# Side-chain changes in a minibinder against a LytTR-type domain

The target is an HTH LytTR-type domain-containing protein from Paenibacillus.

Target sequence: MEWNRTLAVTKDADGKSGLFSLSVDDILFFRIVSGRLIAHTSTDKYYLVGGEKINRFLSALNSSGCHFYRSDRGDIPDITKIRKFNKDWARAYFTDCPDAKSKFIYISRHRFNEFVELTMKHNAYIRELENQPQ

Starting binder, the first template: NDEDEDDDDEELDKKIKKLIKKIKKKLEKRGRKFGKGKRKFSDKELDLIRYEVADNMPENKWDKAMKRVMKALQ

Predicted structure:
């Protein structure tokens, strides 16, 4: 049986809103808050139902064809969905025209260039943008 | 002396001031000096500052707190 590419989530921290299936194709990034993974889509956030073994979870996702890589202590973006980097603020955005309300992830500053290189390996949009001649 | 000037932001301001003092102390233990002059922060210092903000502030206050902390540390 192949995995259906969905995760079990709730809309609230206590799970009182019930269970929903969230497609991993809609997840821009995970954010770790108090040891819990929060899945962020372009419009909303959802609390994952399940355990606290984050590294094993990410390994399973990436072994199943996903590209979620930790950019910072608390941020785990899908690097194929990144559209813009901002080195001054140590951020990446998932739209090419971000504004003050746009979702973002942080990138550890001492790993920033390394993370951009990793992103280019899996993200044709960023690879083409970074390799364009002046 | 007017207590109706204590709004929802006064508690936030107190938390940010406390956080600035905590960050200054941590940076000083790492050899950082504070005062007038050229004060460029290293990447590790900037990550430490951001991590302290993140550990002590809710996510929706990170940008406000970070801006105020950086202003106070310069």
């Amino acid at each position: 049986m192949e995995w259906n590419r969905t995760l079990a989530v709730t809309k609230d921290a206590d799970g009182k809103s019930g269970l929903f299936s969230l497609s991993v194709d809609d997840i821009l990034f995970f954010r770790i808050v108090s040891g819990r993974l929060i899945a962020h889509t372009s419009t909303d956030k959802y609390y994952l139902v399940g355990g606290e073994k984050i590294n094993r979870f990410l390994s399973a996702l990436n072994s199943s064809g996903c590209h979620f890589y930790r950019s910072d202590r608390g941020d785990i973006p899908d690097i194929t969905k990144i559209r813009k980097f901002n080195k001054d603020w140590a951020r990446a955005y998932f739209t090419d025209c971000p504004d003050a309300k746009s979702k973002f992830i942080y990138i550890s500053r001492h790993r920033f260039n390394e993370f951009v290189e990793l992103t280019m390996k899996h993200n044709a949009y960023i690879r083409e943008l970074e390799n364009q001649p002046q | 002396n007017d207590e109706d000037e204590d709004d929802d932001d006064e508690e936030l301001d107190k938390k940010i001031k406390k956080l600035i003092k905590k960050i200054k102390k941590k940076l000083e233990k790492r050899g950082r000096k504070f005062g007038k002059g050229k004060r460029k922060f290293s990447d590790k210092e900037l990550d430490l500052i951001r991590y302290e903000v993140a550990d002590n502030m809710p996510e929706n206050k990170w940008d406000k707190a970070m801006k105020r902390v950086m202003k106070a540390l310069q």

Nothing here was measured; all structures and effects on binding are computed predictions.

## Design 1: D47F+D63Y

Should I prioritize D47F+D63Y when choosing which binders to make?

Result: No, deprioritize it; predicted binding falls. In the template, D47 on helix 2 lies against target S108 and R109 and hydrogen-bonds to H110 and the R109 backbone. Binder D63, on helix 3, forms a salt bridge with target R91. With aromatic rings replacing both acids, the binder cannot be placed reliably, and either change could be responsible. The template stays.

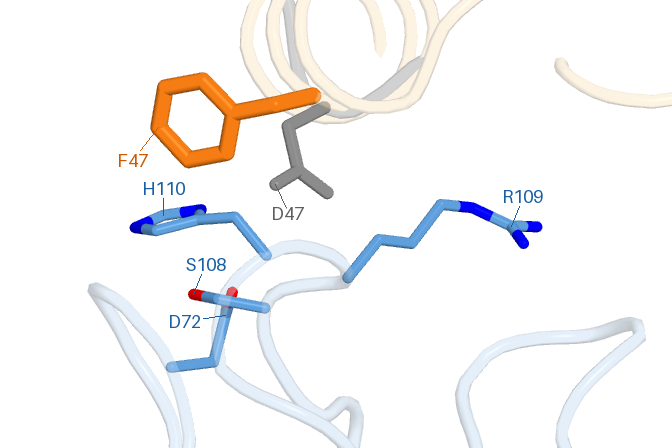
D47F laid onto the template's pose near target D72, S108, R109 and H110, with the old side chain gray, the new one orange and target residues blue. Each close-up shows one of several predicted models, with close polar atoms joined by dashes; the text goes by what most predictions agree on, which may be fewer bonds.

## Design 2: D8N+W62R

Does D8N+W62R improve binding, or is it a liability?

Result: It's a predicted liability. Binder D8 sits in a loop with no lasting target contact, whereas W62 on helix 3 rests against target R31 and Y106. No dependable binding arrangement emerges for this design. W62R is the likelier cause, since it trades a broad ring for a positive charge beside a target arginine. Neither change is kept.

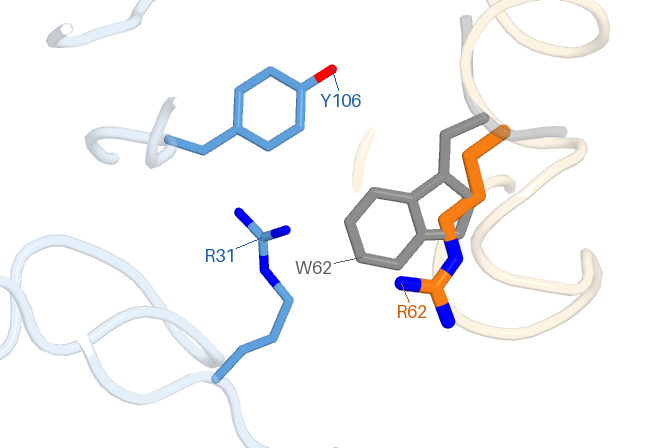
W62R overlaid on the template's pose, with target R31 and Y106.

## Design 3: D47T

After D47T, does the binder bind the target more or less avidly?

Result: Less avidly, the prediction suggests. This change alone leaves the binder's placement uncertain. Threonine is polar but neutral and branched, and it probably cannot reproduce the aspartate's hydrogen bonds to target H110 and the R109 backbone. The template keeps D47.

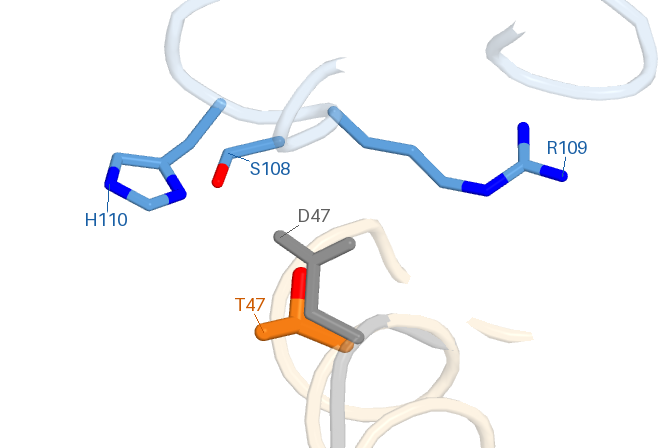
D47T overlaid on the template's pose, with target S108, R109 and H110.

## Design 4: R50F+E59N

Should I prioritize R50F+E59N when choosing what to make?

Result: No; binding is expected to fall. Binder R50, on helix 2, forms a salt bridge with target D72 and leans on Y106. Binder E59, on helix 3, pairs with target R31. Both replacements are uncharged, and no convincing complex is found. Lost charge pairing is a plausible cause, though the blame cannot be divided between the changes. Both are dropped.

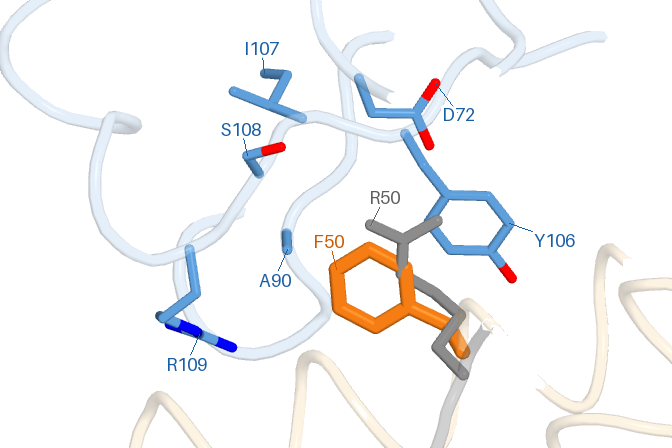
R50F among target residues including D72, Y106 and I107.

## Design 5: D55Y

Does D55Y improve binding, or is it a liability?

Result: As modelled, it's a liability. The template's D55, on helix 2, forms a salt bridge with target R73. With tyrosine there, the binder's position on the target becomes unclear. A bulky neutral ring seems a poor substitute for a small acid facing this arginine, and D55 stays.

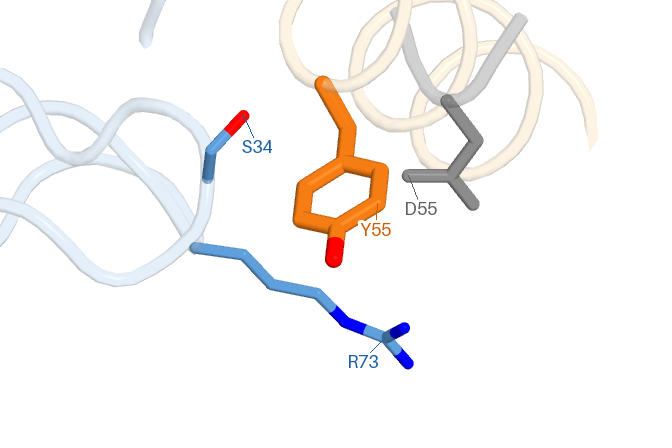
D55Y beside target S34 and R73.

## Design 6: Y51H

After Y51H, does the binder bind the target more or less avidly?

Result: More avidly, according to the prediction. On binder helix 2, Y51 hydrogen-bonds to target D72 and S108 and lies against R73. Histidine gives up the S108 bond but keeps the other contacts, while also nestling against D72 and adding a backbone hydrogen bond with R73. The smaller polar ring may let the helix sit more snugly. Y51H joins the template.

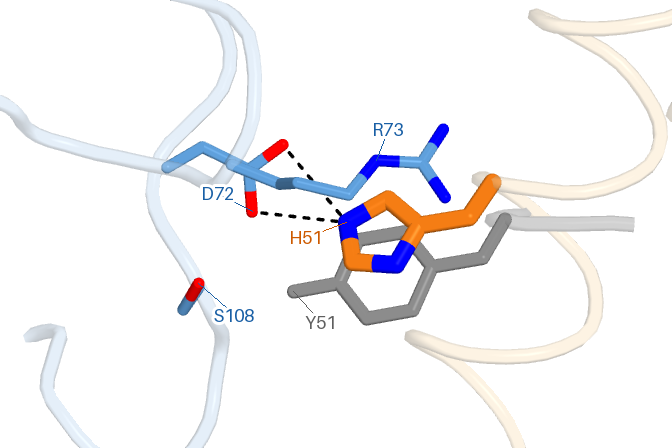
Y51H with target D72, R73 and S108.

## Design 7: M66Y

Should I prioritize M66Y when choosing which binders to make?

Result: Yes, prioritize it; predicted binding rises. M66, on binder helix 3, has no consistent contact with the target, but tyrosine reaches target W89. An aromatic ring offers a broad surface to a tryptophan, and this added packing probably explains the gain. The template now carries Y51H+M66Y.

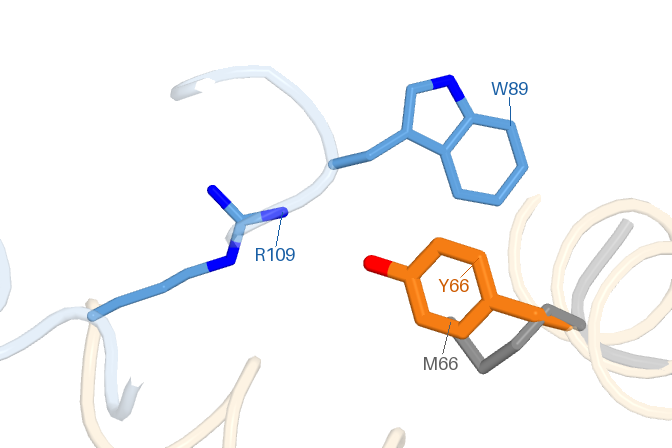
M66Y with target W89 and R109.

## Design 8: D55W+Y66H

Does D55W+Y66H improve binding, or is it a liability?

Result: It's a large liability in the prediction. The changes remove the acid that pairs with target R73 and shrink the ring that meets target W89, and no trustworthy complex results. The setback with D55Y suggests that losing the acid contributes, but Y66H may add to the damage. The template is unchanged.

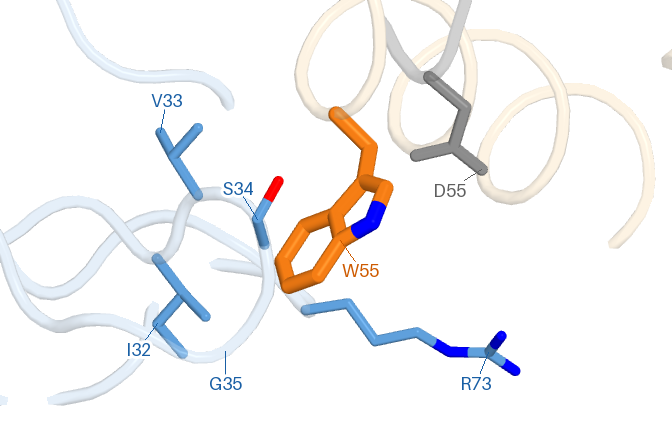
D55W near target R73 and the stretch from I32 to G35.

## Design 9: R50E

After R50E, does the binder bind the target more or less avidly?

Result: Far less avidly, as computed. Glutamate reverses the charge of the binder residue that pairs with target D72 and lies along Y106. The binder no longer has a well-defined placement, plausibly because attraction to D72 has turned into repulsion. R50 stays in the template.

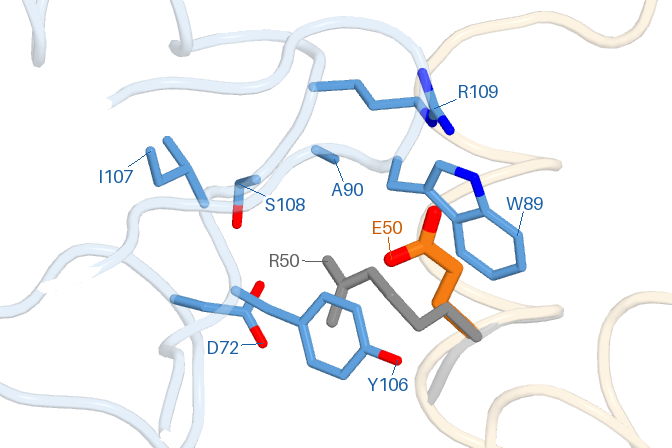
R50E overlaid on the template's pose, near target residues including D72 and Y106.

## Design 10: A54Q+K67L

Should A54Q+K67L be a priority among the binders to make?

Result: Yes; predicted binding rises greatly. A54, on binder helix 2, makes no regular target contact, while the longer glutamine reaches target Y106. On helix 3, both K67 and its leucine replacement touch target W89. Elsewhere, binder W62 loses contact with target F104.

Glutamine may fill unused space, and leucine may offer the tryptophan a better hydrophobic partner, but neither change is tested alone. Both join Y51H+M66Y in the template.

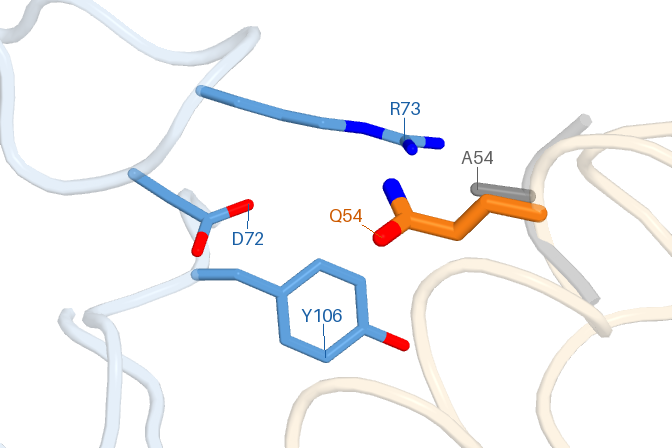
A54Q with target D72, R73 and Y106.

## Design 11: K64E

Does K64E improve binding, or is it a liability?

Result: Neither; it's predicted to be about neutral. Although it sits on binder helix 3 next to D63, position 64 makes no sustained target contact as lysine or glutamate. That probably explains why even a charge reversal matters so little. The template keeps K64.

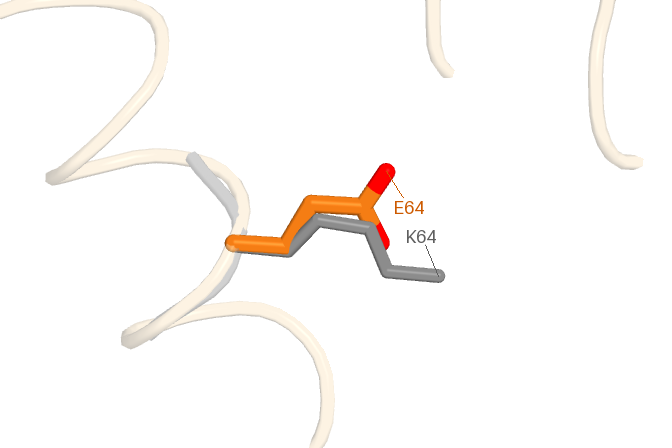
K64E, with no target residue near enough to draw.

## Design 12: R50L

After R50L, does the binder bind the target more or less avidly?

Result: Much less avidly, by prediction. Leucine still touches target Y106 but cannot form the salt bridge with D72. Binder Q54 and W62 also lose their packing against target Y106, and binder D63 leaves target W89 while gaining a hydrogen bond to Y106. Arginine thus appears to support the surrounding contacts as well as its own, and it stays.

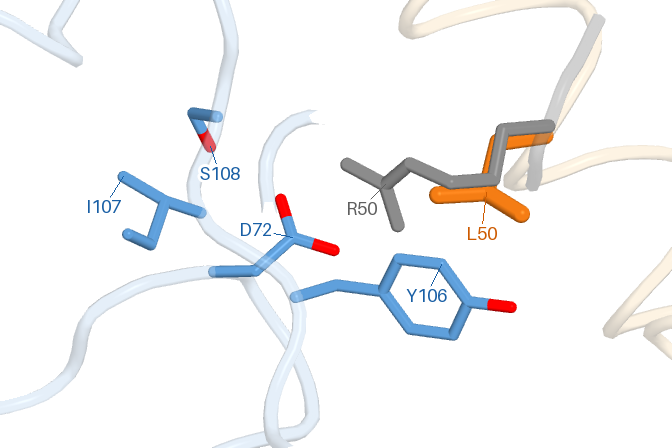
R50L with target D72, Y106, I107 and S108.

## Design 13: E59K+L67W

Should I prioritize E59K+L67W when choosing which binders to make?

Result: No, deprioritize it; modelled binding falls. E59K replaces the salt bridge to target R31 with a positive charge close to that arginine. Binder W67 still meets target W89, but binder Y66 no longer does. Binder Q54 also loses target Y106, while D47 gains a hydrogen bond to the backbone of target H110. Charge repulsion, crowding by the larger ring, or both could be at work. Neither change is kept.

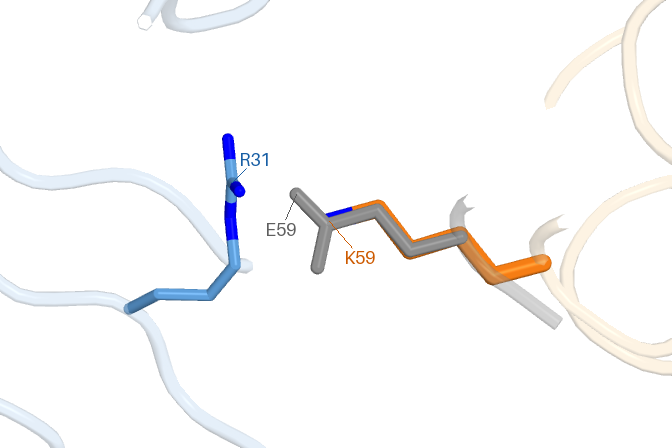
E59K beside target R31.

## Design 14: D7I+D8N

Does D7I+D8N improve binding, or is it a liability?

Result: Neither; computed binding is about the same. Both positions lie in a loop near the binder's N-terminus and have no stable target contact before or after. Their negative charges appear to contribute little, and the template stays as it is.

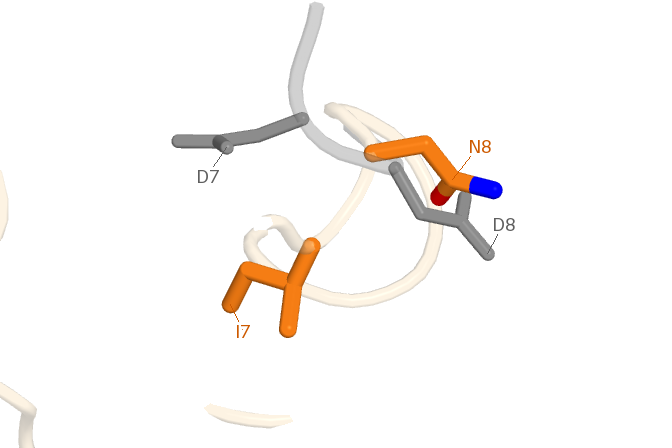
D7I+D8N, with the template laid onto the new pose and no target residue near enough to draw.

## Design 15: R50K

After R50K, does the binder bind the target more or less avidly?

Result: Far less avidly, the prediction indicates. Yet lysine keeps the salt bridge with target D72 and the contact with Y106, and adds a hydrogen bond to the I107 backbone. Binder W62 regains target F104, while binder D47 now lies close to the like-charged target D72.

These contacts do not readily explain so large a loss. The neighboring acids may repel, or arginine's longer reach and flat charged head may matter. Positive charge alone seems insufficient, and the template keeps R50.

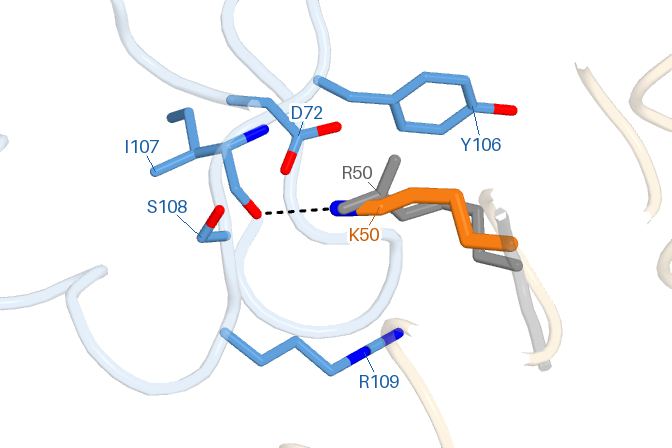
R50K with target D72 and the stretch from Y106 to R109.

## Design 16: M57I

Should I prioritize M57I when choosing what to make?

Result: There is no particular reason to; predicted binding is essentially unchanged. Position 57 is in the loop between binder helices 2 and 3, and neither side chain engages the target consistently. The loop seems to tolerate this hydrophobic swap, which is not carried forward.

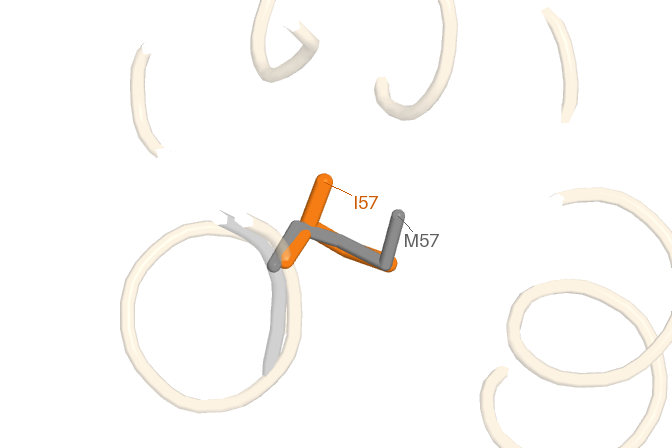
M57I, with no target residue close enough to show.

## Design 17: D7I

Does D7I on its own improve binding, or is it a liability?

Result: Neither; it's roughly neutral as modelled. As in D7I+D8N, this binder loop position finds no lasting partner on the target, whether acidic or hydrophobic. The template keeps D7.

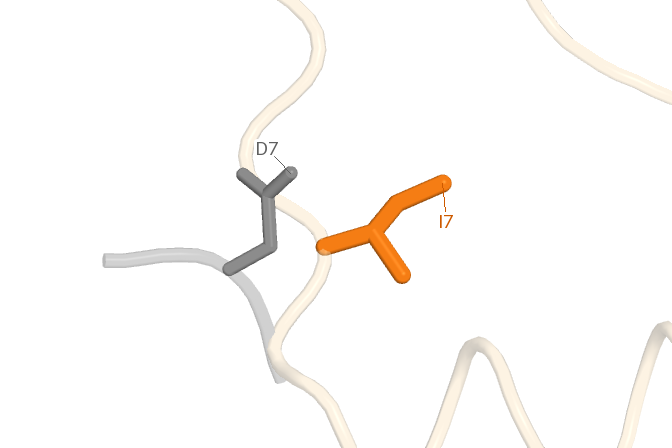
D7I, with no target residue within drawing range.

## Design 18: H51F

After H51F, does the binder bind the target more or less avidly?

Result: Less avidly, it seems from the prediction. Phenylalanine retains the packing and backbone hydrogen bond with target R73, but loses both the hydrogen bond and the packing with D72. Binder K44 also loses touch with target H110. Tyrosine and histidine can each donate a side-chain hydrogen bond to target D72, and phenylalanine's inability to do so probably counts against it. H51 stays.

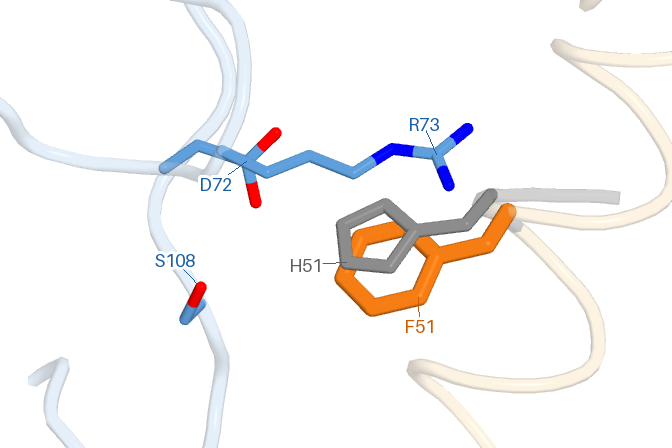
H51F with target D72, R73 and S108.

## Design 19: D7I+K26L

Should I prioritize D7I+K26L when choosing which binders to make?

Result: Not especially; binding is expected to stay about the same. Neither binder position 7, in the loop, nor position 26, on helix 1, holds a target contact before or after. The added hydrophobic side chains presumably have no target surface to cover, and neither is kept.

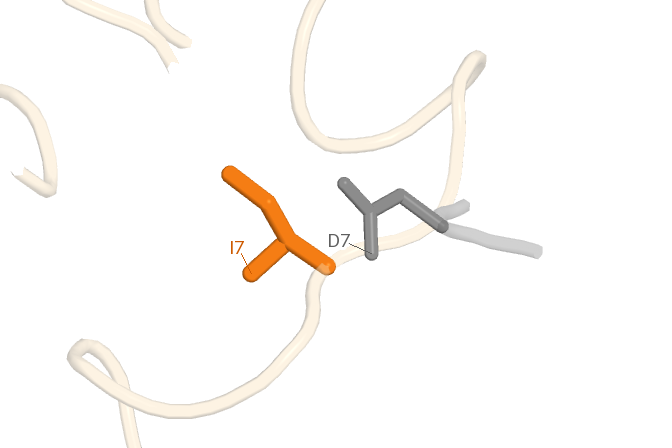
D7I, with the template laid onto the new pose and no target residue close enough to show.

## What this target wants from a binder

The best design overall carries Y51H+A54Q+M66Y+K67L. It is predicted to bind far better than the starting binder, and its interface is modelled with confidence.

Final sequence: NDEDEDDDDEELDKKIKKLIKKIKKKLEKRGRKFGKGKRKFSDKELDLIRHEVQDNMPENKWDKAYLRVMKALQ

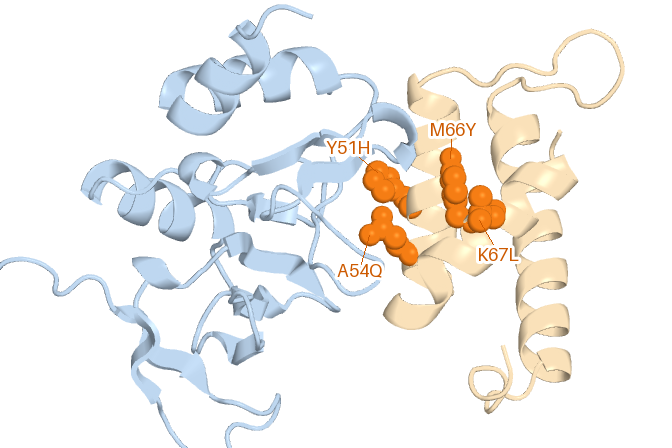
The whole final complex, with the target pale blue, the binder pale orange and the side chains of Y51H+A54Q+M66Y+K67L as orange spheres.

On binder helix 2, the predictions favor specific polar side chains. Position 50 needs arginine against target D72 and Y106; leucine, glutamate and even lysine fare far worse. Aspartate suits position 47, where it hydrogen-bonds to target H110 and the R109 backbone, and position 55, where it pairs with target R73. At position 51, histidine, a compact ring able to hydrogen-bond to target D72, is preferred over tyrosine and phenylalanine. Binder D43, K44 and L46 add packing around target R109 and H110, though no alternatives are tested there.

On helix 3, the predictions favor acids facing the target's arginines and packing against its aromatic rings. Binder E59 and D63 pair with target R31 and R91, respectively, and binder W62 lies against target R31 and Y106, although each is changed only alongside another residue. Tyrosine at binder position 66 helps by itself, apparently by reaching target W89. The largest predicted gain comes jointly from binder L67, also against W89, and Q54 on helix 2, against target Y106.

The predictions argue against replacing binder R50, exchanging the interface acids for aromatic rings, or removing the hydrogen-bond donor at position 51. Designs that put a positive charge near target R31 also fare worse, with the caveat that each carries another change. The changes tried at binder positions 7, 8, 26, 57 and 64 create no target contact and make little predicted difference.